The target is a UPF0033 domain-containing protein from Thermocladium, possibly just one domain of it: MSQVYEIDVKGVECPQPINAVAKELSKMPIGTQFRIITDNYVCYMMLQRLLKMLGERIDSTTEHEDAEEYEIMATRLM

The starting binder is a nanobody: EVQLVESGGGLVQAGGSLGLSCSASGLTVSTYLTGWYRQAPGKQREFVARIYLGGNTEYADTVKGRFTISRDNAKNTVYLQMNSLKPEDTAVYYCSSMNLFGDEYWGQGTLVTVSS

This is the structural model for those sequences.
Amino acid sequence: MSQVYEIDVKGVECPQPINAVAKELSKMPIGTQFRIITDNYVCYMMLQRLLKMLGERIDSTTEHEDAEEYEIMATRLM
Amino acid sequence: EVQLVESGGGLVQAGGSLGLSCSASGLTVSTYLTGWYRQAPGKQREFVARIYLGGNTEYADTVKGRFTISRDNAKNTVYLQMNSLKPEDTAVYYCSSMNLFGDEYWGQGTLVTVSS
């Protein structure tokens, strides 16, 4: 299975994306790869901390400052 | 004000057991990533154990099978049960907690001495 689960939280004010992402994670099997997209730098940083605090693996982060778009690629481990 | 206070350190013979507590005030341990670290004289501080928000745990290879971290949300306390202690476990043990905002807090440390 090579499906990447998409979580788009652009246009959502911080800290609301934190709860939304946590809820989506509870639905994912262990091993699922997922992508989070946000347009808020503070949420981008907080989401990275959330994943670390949950024990999920961050595979990459991408900052598209021209478009105010931030991407986190991660893997569900716990 | 956030405060982490370690307790339970002391002198114990090799092969013995010791339980450490990290009592928190000004923060709620269930919403923090909390862990134990240790520093022996002349060495760098090293990771020992941590408990994630979801309750899963991680251990340094050197303590796996001997140490157990746990959390009691009602008492706002994180514990480290240390069994089968060895002289190389001698160190000052620190509790540390990190929140979603990047704030990181440390306790004062509690000394554990394991005699041979």
């Amino acid at each position: 299975m090579s499906q990447v689960y998409e979580i788009d939280v652009k246009g959502v004010e911080c800290p609301q994306p934190i709860n939304a992402v946590a809820k989506e994670l509870s639905k994912m099997p262990i091993g699922t790869q997922f992508r989070i997209i946000t347009d808020n730098y503070v949420c981008y940083m907080m989401l990275q901390r959330l994943l670390k605090m949950l024990g999920e693996r961050i595979d990459s982060t991408t900052e598209h400052e021209d478009a105010e778009e931030y991407e986190i690629m991660a893997t569900r481990l716990m | 004000e956030v405060q982490l206070v370690e307790s339970g350190g002391g002198l114990v013979q090799a092969g013995g057991s010791l339980g450490l507590s990290c009592s928190a005030s000004g923060l709620t341990v269930s919403t923090y990533l909390t862990g134990w670290y240790r520093q022996a004289p002349g060495k760098q501080r090293e990771f020992v154990a941590r408990i994630y928000l979801g309750g899963n745990t991680e251990y340094a290879d050197t303590v796996k099978g001997r140490f157990t971290i746990s959390r009691d949300n009602a008492k706002n306390t994180v514990y480290l049960q240390m069994n089968s202690l060895k002289p190389e476990d001698t160190a000052v043990y620190y509790c540390s907690s990190m929140n979603l905002f990047g704030d990181e807090y440390w306790g004062q440390g509690t000394l554990v001495t394991v005699s041979s």

The site includes a helical stretch of the target carrying M46, R49, L50, K52, M53 and L54, with loop residues G55 and M78 nearby. The binder meets it through three loops: CDR1 (L33), CDR2 (Y52, L53, N56) and CDR3 (M98, L100, F101). Numbering runs sequentially along each chain, with no antibody scheme. Every structure and outcome here is a computed prediction, and none comes from an experiment. Mutations are always in the binder, and each candidate is compared with its parent, the best design so far.

Q: Binder T31 grazes target M53, and binder M98 rests against target K52. Are T31W and M98D together predicted to favour binding or disfavour it?

A: They disfavour it in the model. W31 still only grazes M53, and D98 only brushes K52 and M53, although binder L33 now reaches K52. Aspartate forms no salt bridge with the lysine, so it may give up packing for little return. Neither mutation is kept.

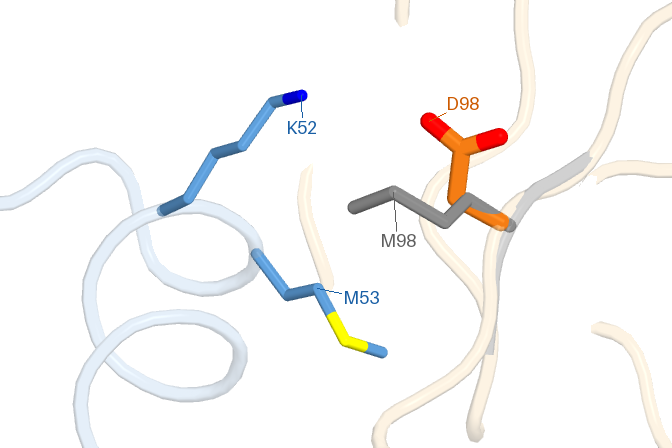
M98D beside target K52 and M53, with the old side chain gray, the new one orange and target residues blue. In every panel, a dashed line is a polar contact in that particular model; only those that persist from model to model count as bonds in the text.

Q: Binder N99 lightly touches target R49 and M53. What happens to predicted binding with N99I?

A: It gets much weaker, and the candidate has no reliable placement on the target. Such slight contacts do not explain this; perhaps asparagine helps shape CDR3. N99 stays.

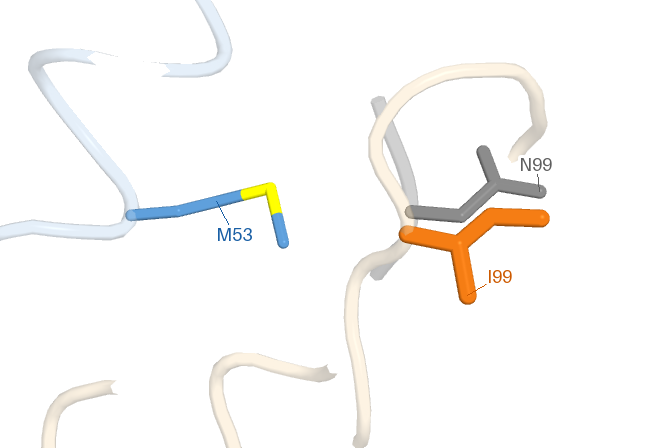
N99I beside target M53.

Q: Binder Y32 only skims target M53. Does Y32Q leave predicted binding better or worse than the parent's?

A: Better, and this candidate becomes the parent. Q32 skims M53 just as tyrosine does, while binder M98 loses its packing against target K52. The contacts offer no explanation for the gain.

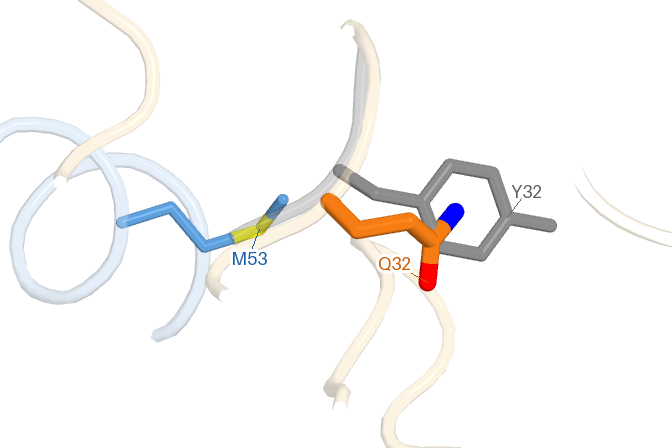
Y32Q beside target M53.

Q: Binder Y52 lies against target M53, L54, G55 and M78, and binder F101 against target M46. Could Y52L with F101H boost predicted affinity?

A: No, it likely falls sharply, and the docking becomes uncertain. Leucine may cover less of the patch than a ring, and histidine is a more polar partner for methionine, but their effects cannot be separated. Both are dropped.

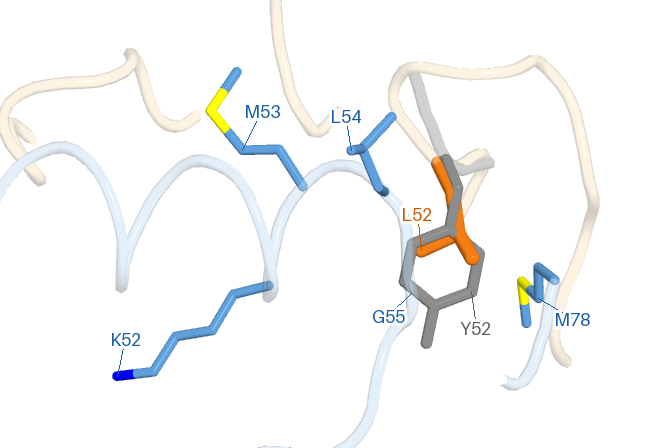
Y52L overlaid on the parent's pose, with target K52, M53, L54, G55 and M78.

Q: Binder Q32 and M98 each brush target M53. Will Q32Y with M98D let the modelled binder engage more strongly?

A: No, less strongly in the prediction. Y32 grazes M53, and D98 again barely reaches target K52 and M53. Undoing the helpful Y32Q could account for the loss, so aspartate's share is unclear. The parent stands.

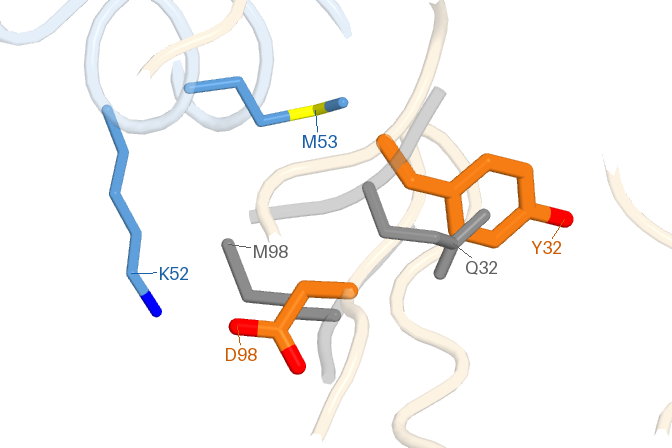
M98D and Q32Y beside target K52 and M53.

Q: Binder L53 sits against target M53 and L54, with a backbone-to-backbone hydrogen bond to M53, and binder G102 grazes target R49. Are L53G and G102L expected to favour binding or disfavour it?

A: They strongly disfavour it in the model, leaving no dependable pose. Glycine at 53 removes a nonpolar side chain and may loosen the bonded backbone, while leucine at 102 could strain CDR3. Neither is kept.

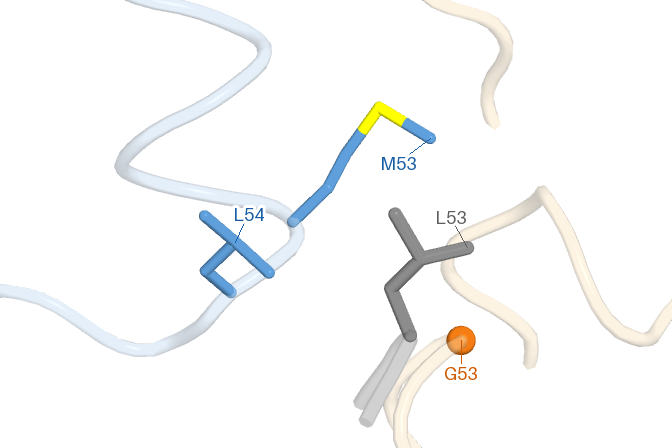
L53G overlaid on the parent's pose, with target M53 and L54.

Q: Binder Y52 covers target M53, L54, G55 and M78, while binder G54 makes no steady contact. What happens to predicted binding with Y52F and G54R?

A: It improves, and both mutations enter the parent. F52 holds the same patch without a hydroxyl. R54 leans on target L54 and forms a salt bridge with target E56, although it also nears the like-charged target R76. The salt bridge is a plausible source of the gain, but neither mutation is tested alone.

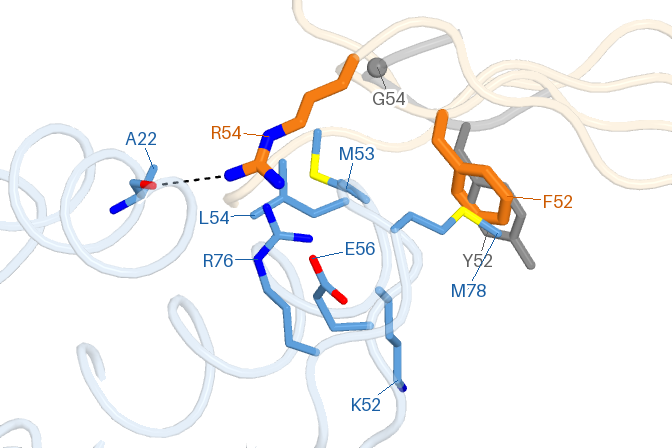
Y52F and G54R among target residues including M53, L54, E56, R76 and M78.

Q: Binder L33 presses on target M53, and binder F101 on target M46. Do L33N and F101Y leave predicted binding better or worse?

A: Much worse, although N33 and Y101 keep those same partners. A polar amide is probably a poorer match for methionine than leucine is, but the pair leaves the cause open. The parent stands.

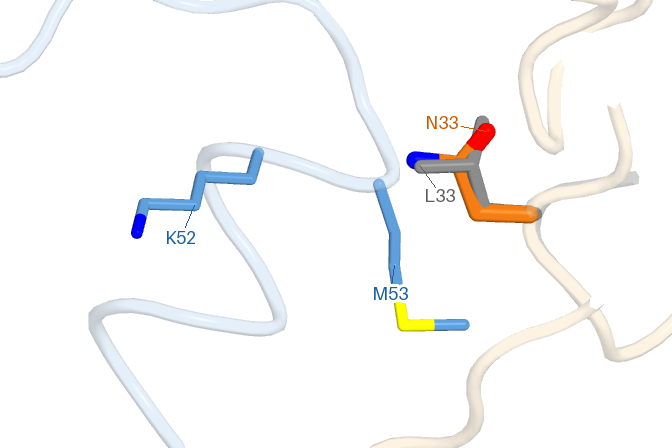
L33N beside target K52 and M53.

Q: Binder L53 contacts target M53 and L54 and hydrogen-bonds to the M53 backbone, while binder M98 skims target R49 and M53. Could L53N with M98W boost predicted affinity?

A: No, it likely drops steeply, with no trustworthy pose. Asparagine may suit the nonpolar patch poorly, or tryptophan may be too bulky at 98. Both are discarded.

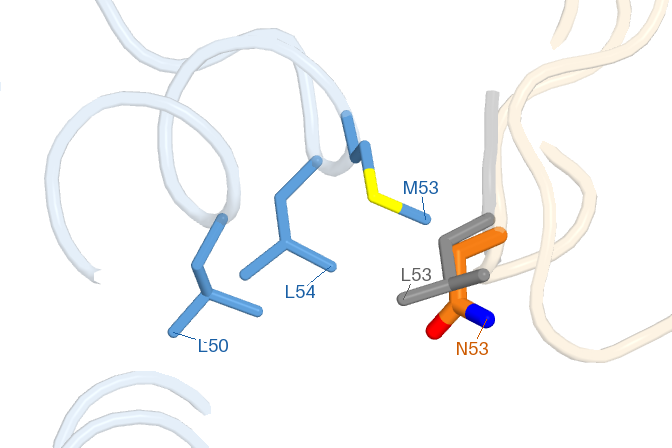
L53N beside target L50, M53 and L54.

Q: Binder N56 touches target M78. Binder L100 nestles among target M46, L50 and M53, with its backbone hydrogen-bonded to target R49. Will N56I with L100Q let the modelled binder engage more strongly?

A: No, far less strongly in the prediction, and its placement is uncertain. Putting glutamine's amide among greasy side chains seems the likelier cause, though N56I may contribute. Neither is kept.

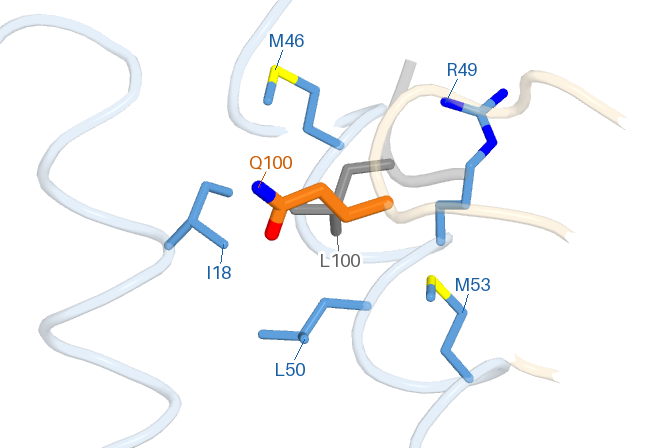
L100Q with target I18, M46, R49, L50 and M53.

Q: Binder T31 grazes target M53, and binder F52 spans target M53, L54, G55 and M78. Are T31Q and F52R predicted to favour binding or disfavour it?

A: They heavily disfavour it in the model, and no convincing pose emerges. Arginine brings a charge to a largely nonpolar patch, which probably matters more than the peripheral change at 31. The parent stands.

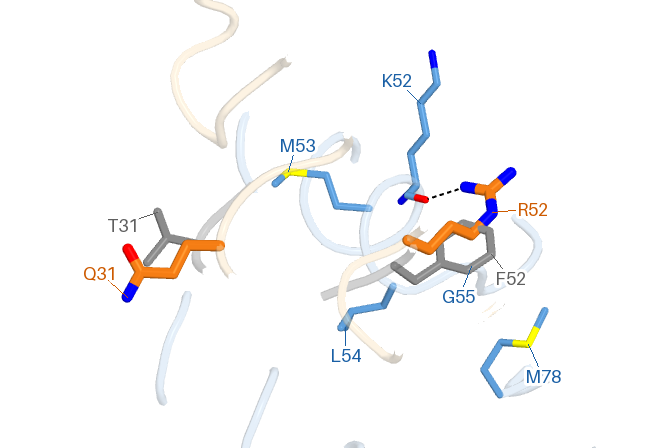
F52R and T31Q with target K52, M53, L54, G55 and M78.

Q: Binder M98 only brushes target R49 and M53, and binder F101 rests on target M46. What happens to predicted binding with M98F and F101Y?

A: It improves, and both are carried forward. F98 settles against R49, K52 and M53 of the target, Y101 keeps M46, and binder L33 gains target K52. The ring at 98 plausibly suits methionine and the hydrocarbon stems of arginine and lysine, though it is not tested alone. Y101's presence here also casts suspicion on L33N in the earlier pairing.

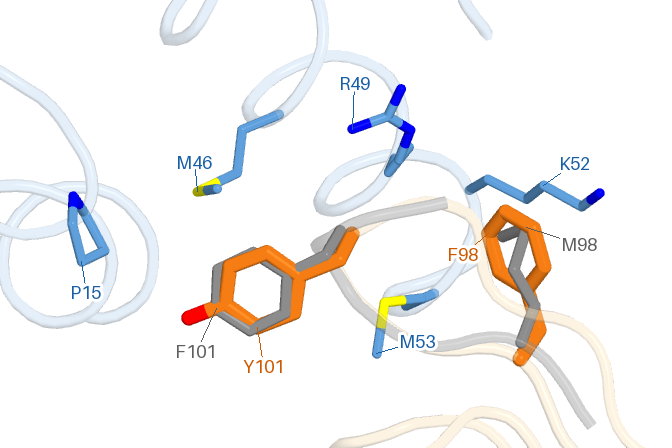
M98F and F101Y with target P15, M46, R49, K52 and M53.

Q: Binder F52 covers target M53, L54, G55 and M78. Binder L100 fits among target I18, M46, L50 and M53 and bonds to target R49 through its backbone. Do F52G and L100E leave predicted binding better or worse?

A: Far worse, with no reliable pose. One mutation removes a ring and the other puts a charge in nonpolar surroundings, so either could be responsible. Both are dropped.

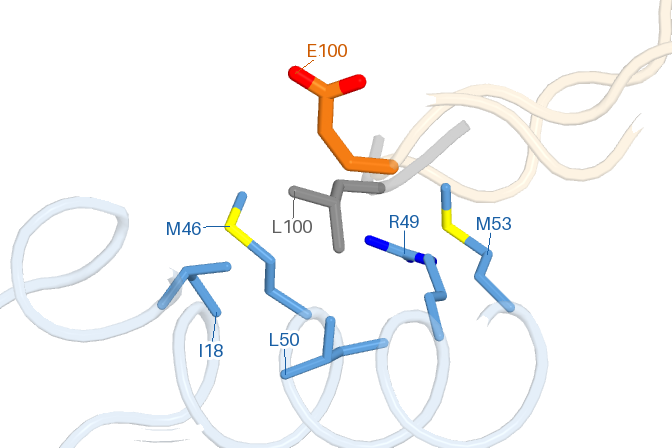
L100E overlaid on the parent's pose, with target I18, M46, R49, L50 and M53.

Q: Binder L33 now lies against target K52 and M53. Could L33H boost predicted affinity?

A: No, it likely falls a long way. H33 keeps M53 but loses K52. Binder F98 also loses its packing with target R49 and K52, and binder L100 with target I18. This single mutation suggests that leucine helps seat the neighbouring CDR3, so L33 stays.

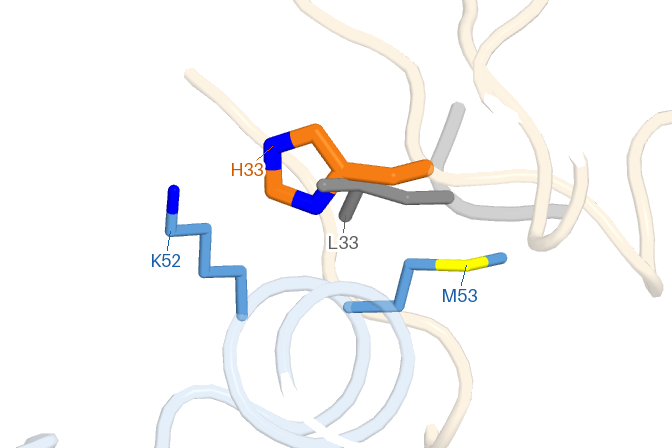
L33H beside target K52 and M53.

Q: Binder L33 meets target K52 and M53, and binder L100 sits among target I18, M46, L50 and M53. Will L33W with L100W let the modelled binder engage more strongly?

A: No, much less strongly in the prediction, with no settled placement. Tryptophan is hydrophobic but probably too large for one or both spaces. The leucines remain.

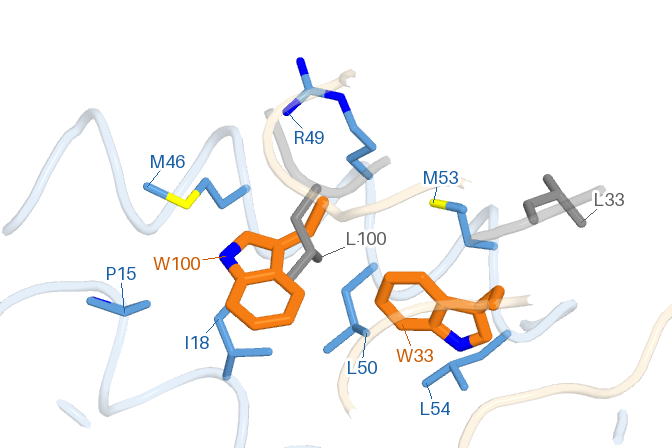
L100W and L33W with target residues including I18, M46, L50 and M53.

Q: Binder Q32 skims target M53, and binder N99 skims target R49 and M53. Are Q32F and N99M expected to favour binding or disfavour it?

A: They greatly disfavour it in the model, and the pose is uncertain. The light contacts explain little, but the result echoes both the preference for glutamine over a ring at 32 and the loss with a nonpolar residue at 99. Neither is kept.

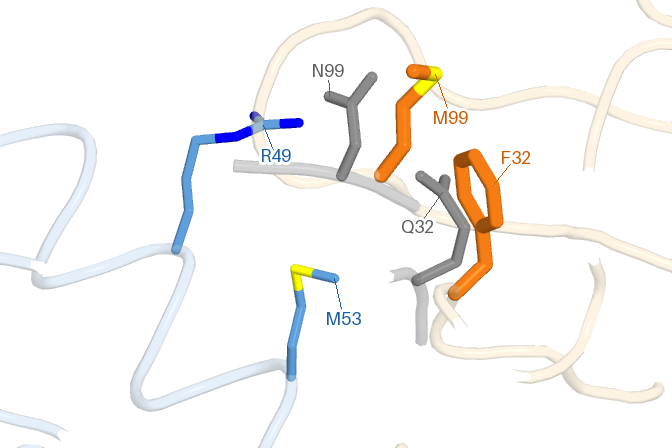
N99M and Q32F beside target R49 and M53.

Q: Binder L53 contacts target M53 and L54, with its backbone bond to M53, and binder Y101 rests on target M46. What happens to predicted binding with L53M and Y101E?

A: It gets weaker. The binder's new methionine preserves leucine's contacts and hydrogen bond, but E101 merely grazes target M46 and R49. Binder L100 gains packing with target R49 and loses it with target I18. Losing the ring over M46 is the likelier cause, and both mutations are dropped.

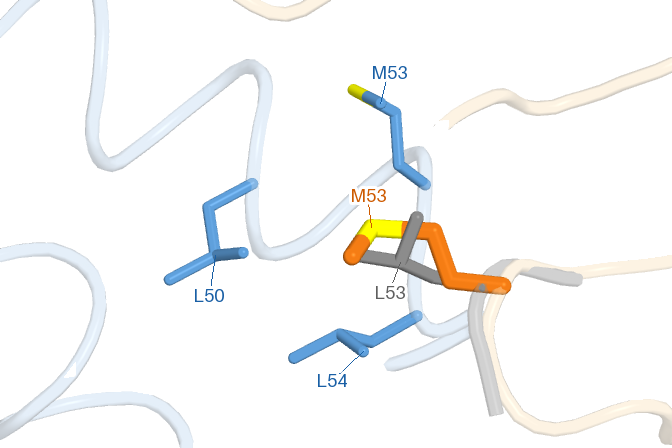
L53M beside target L50, M53 and L54.

The best design overall carries Y32Q, Y52F, G54R, M98F and F101Y: EVQLVESGGGLVQAGGSLGLSCSASGLTVSTQLTGWYRQAPGKQREFVARIFLRGNTEYADTVKGRFTISRDNAKNTVYLQMNSLKPEDTAVYYCSSFNLYGDEYWGQGTLVTVSS

It is predicted to bind far better than the starting nanobody, and its interface is modelled with confidence. Here binder R54 also touches target S26 and hydrogen-bonds to the backbone of target M78.

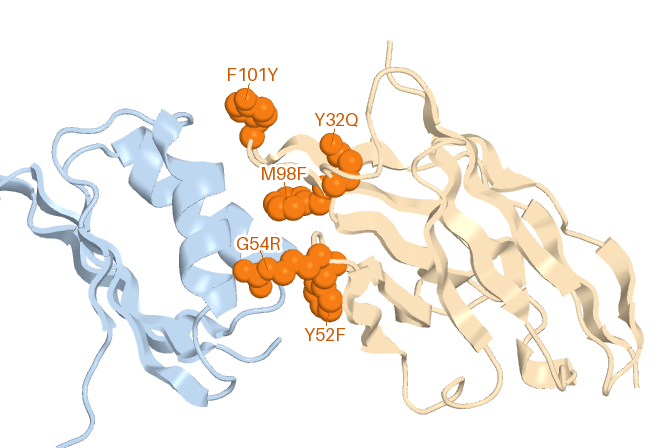
The final complex, with the target pale blue, the binder pale orange and side chains that differ from the start as orange spheres.

The predictions favour well-fitted nonpolar side chains around target M53. In the binder, that means leucine at 33, leucine at 53 with its backbone hydrogen bond, and leucine at 100 among target I18, M46, L50 and M53. They favour an aromatic ring at 52 over target L54, G55 and M78, phenylalanine at 98 against target R49, K52 and M53, and phenylalanine or tyrosine at 101 on target M46. Polar residues fit elsewhere: arginine at 54 pairs with target E56, and Q32 and N99 are preferred despite little direct contact.

The predictions argue against polar or charged residues at binder positions 33, 52, 53 and 100, acids at 98 and 101, and nonpolar replacements for N99. Glycine at 52 or 53 and tryptophan at 33, 98 or 100 also look risky. Most of these warnings rest on paired mutations, and only L33H and N99I show a predicted loss on their own.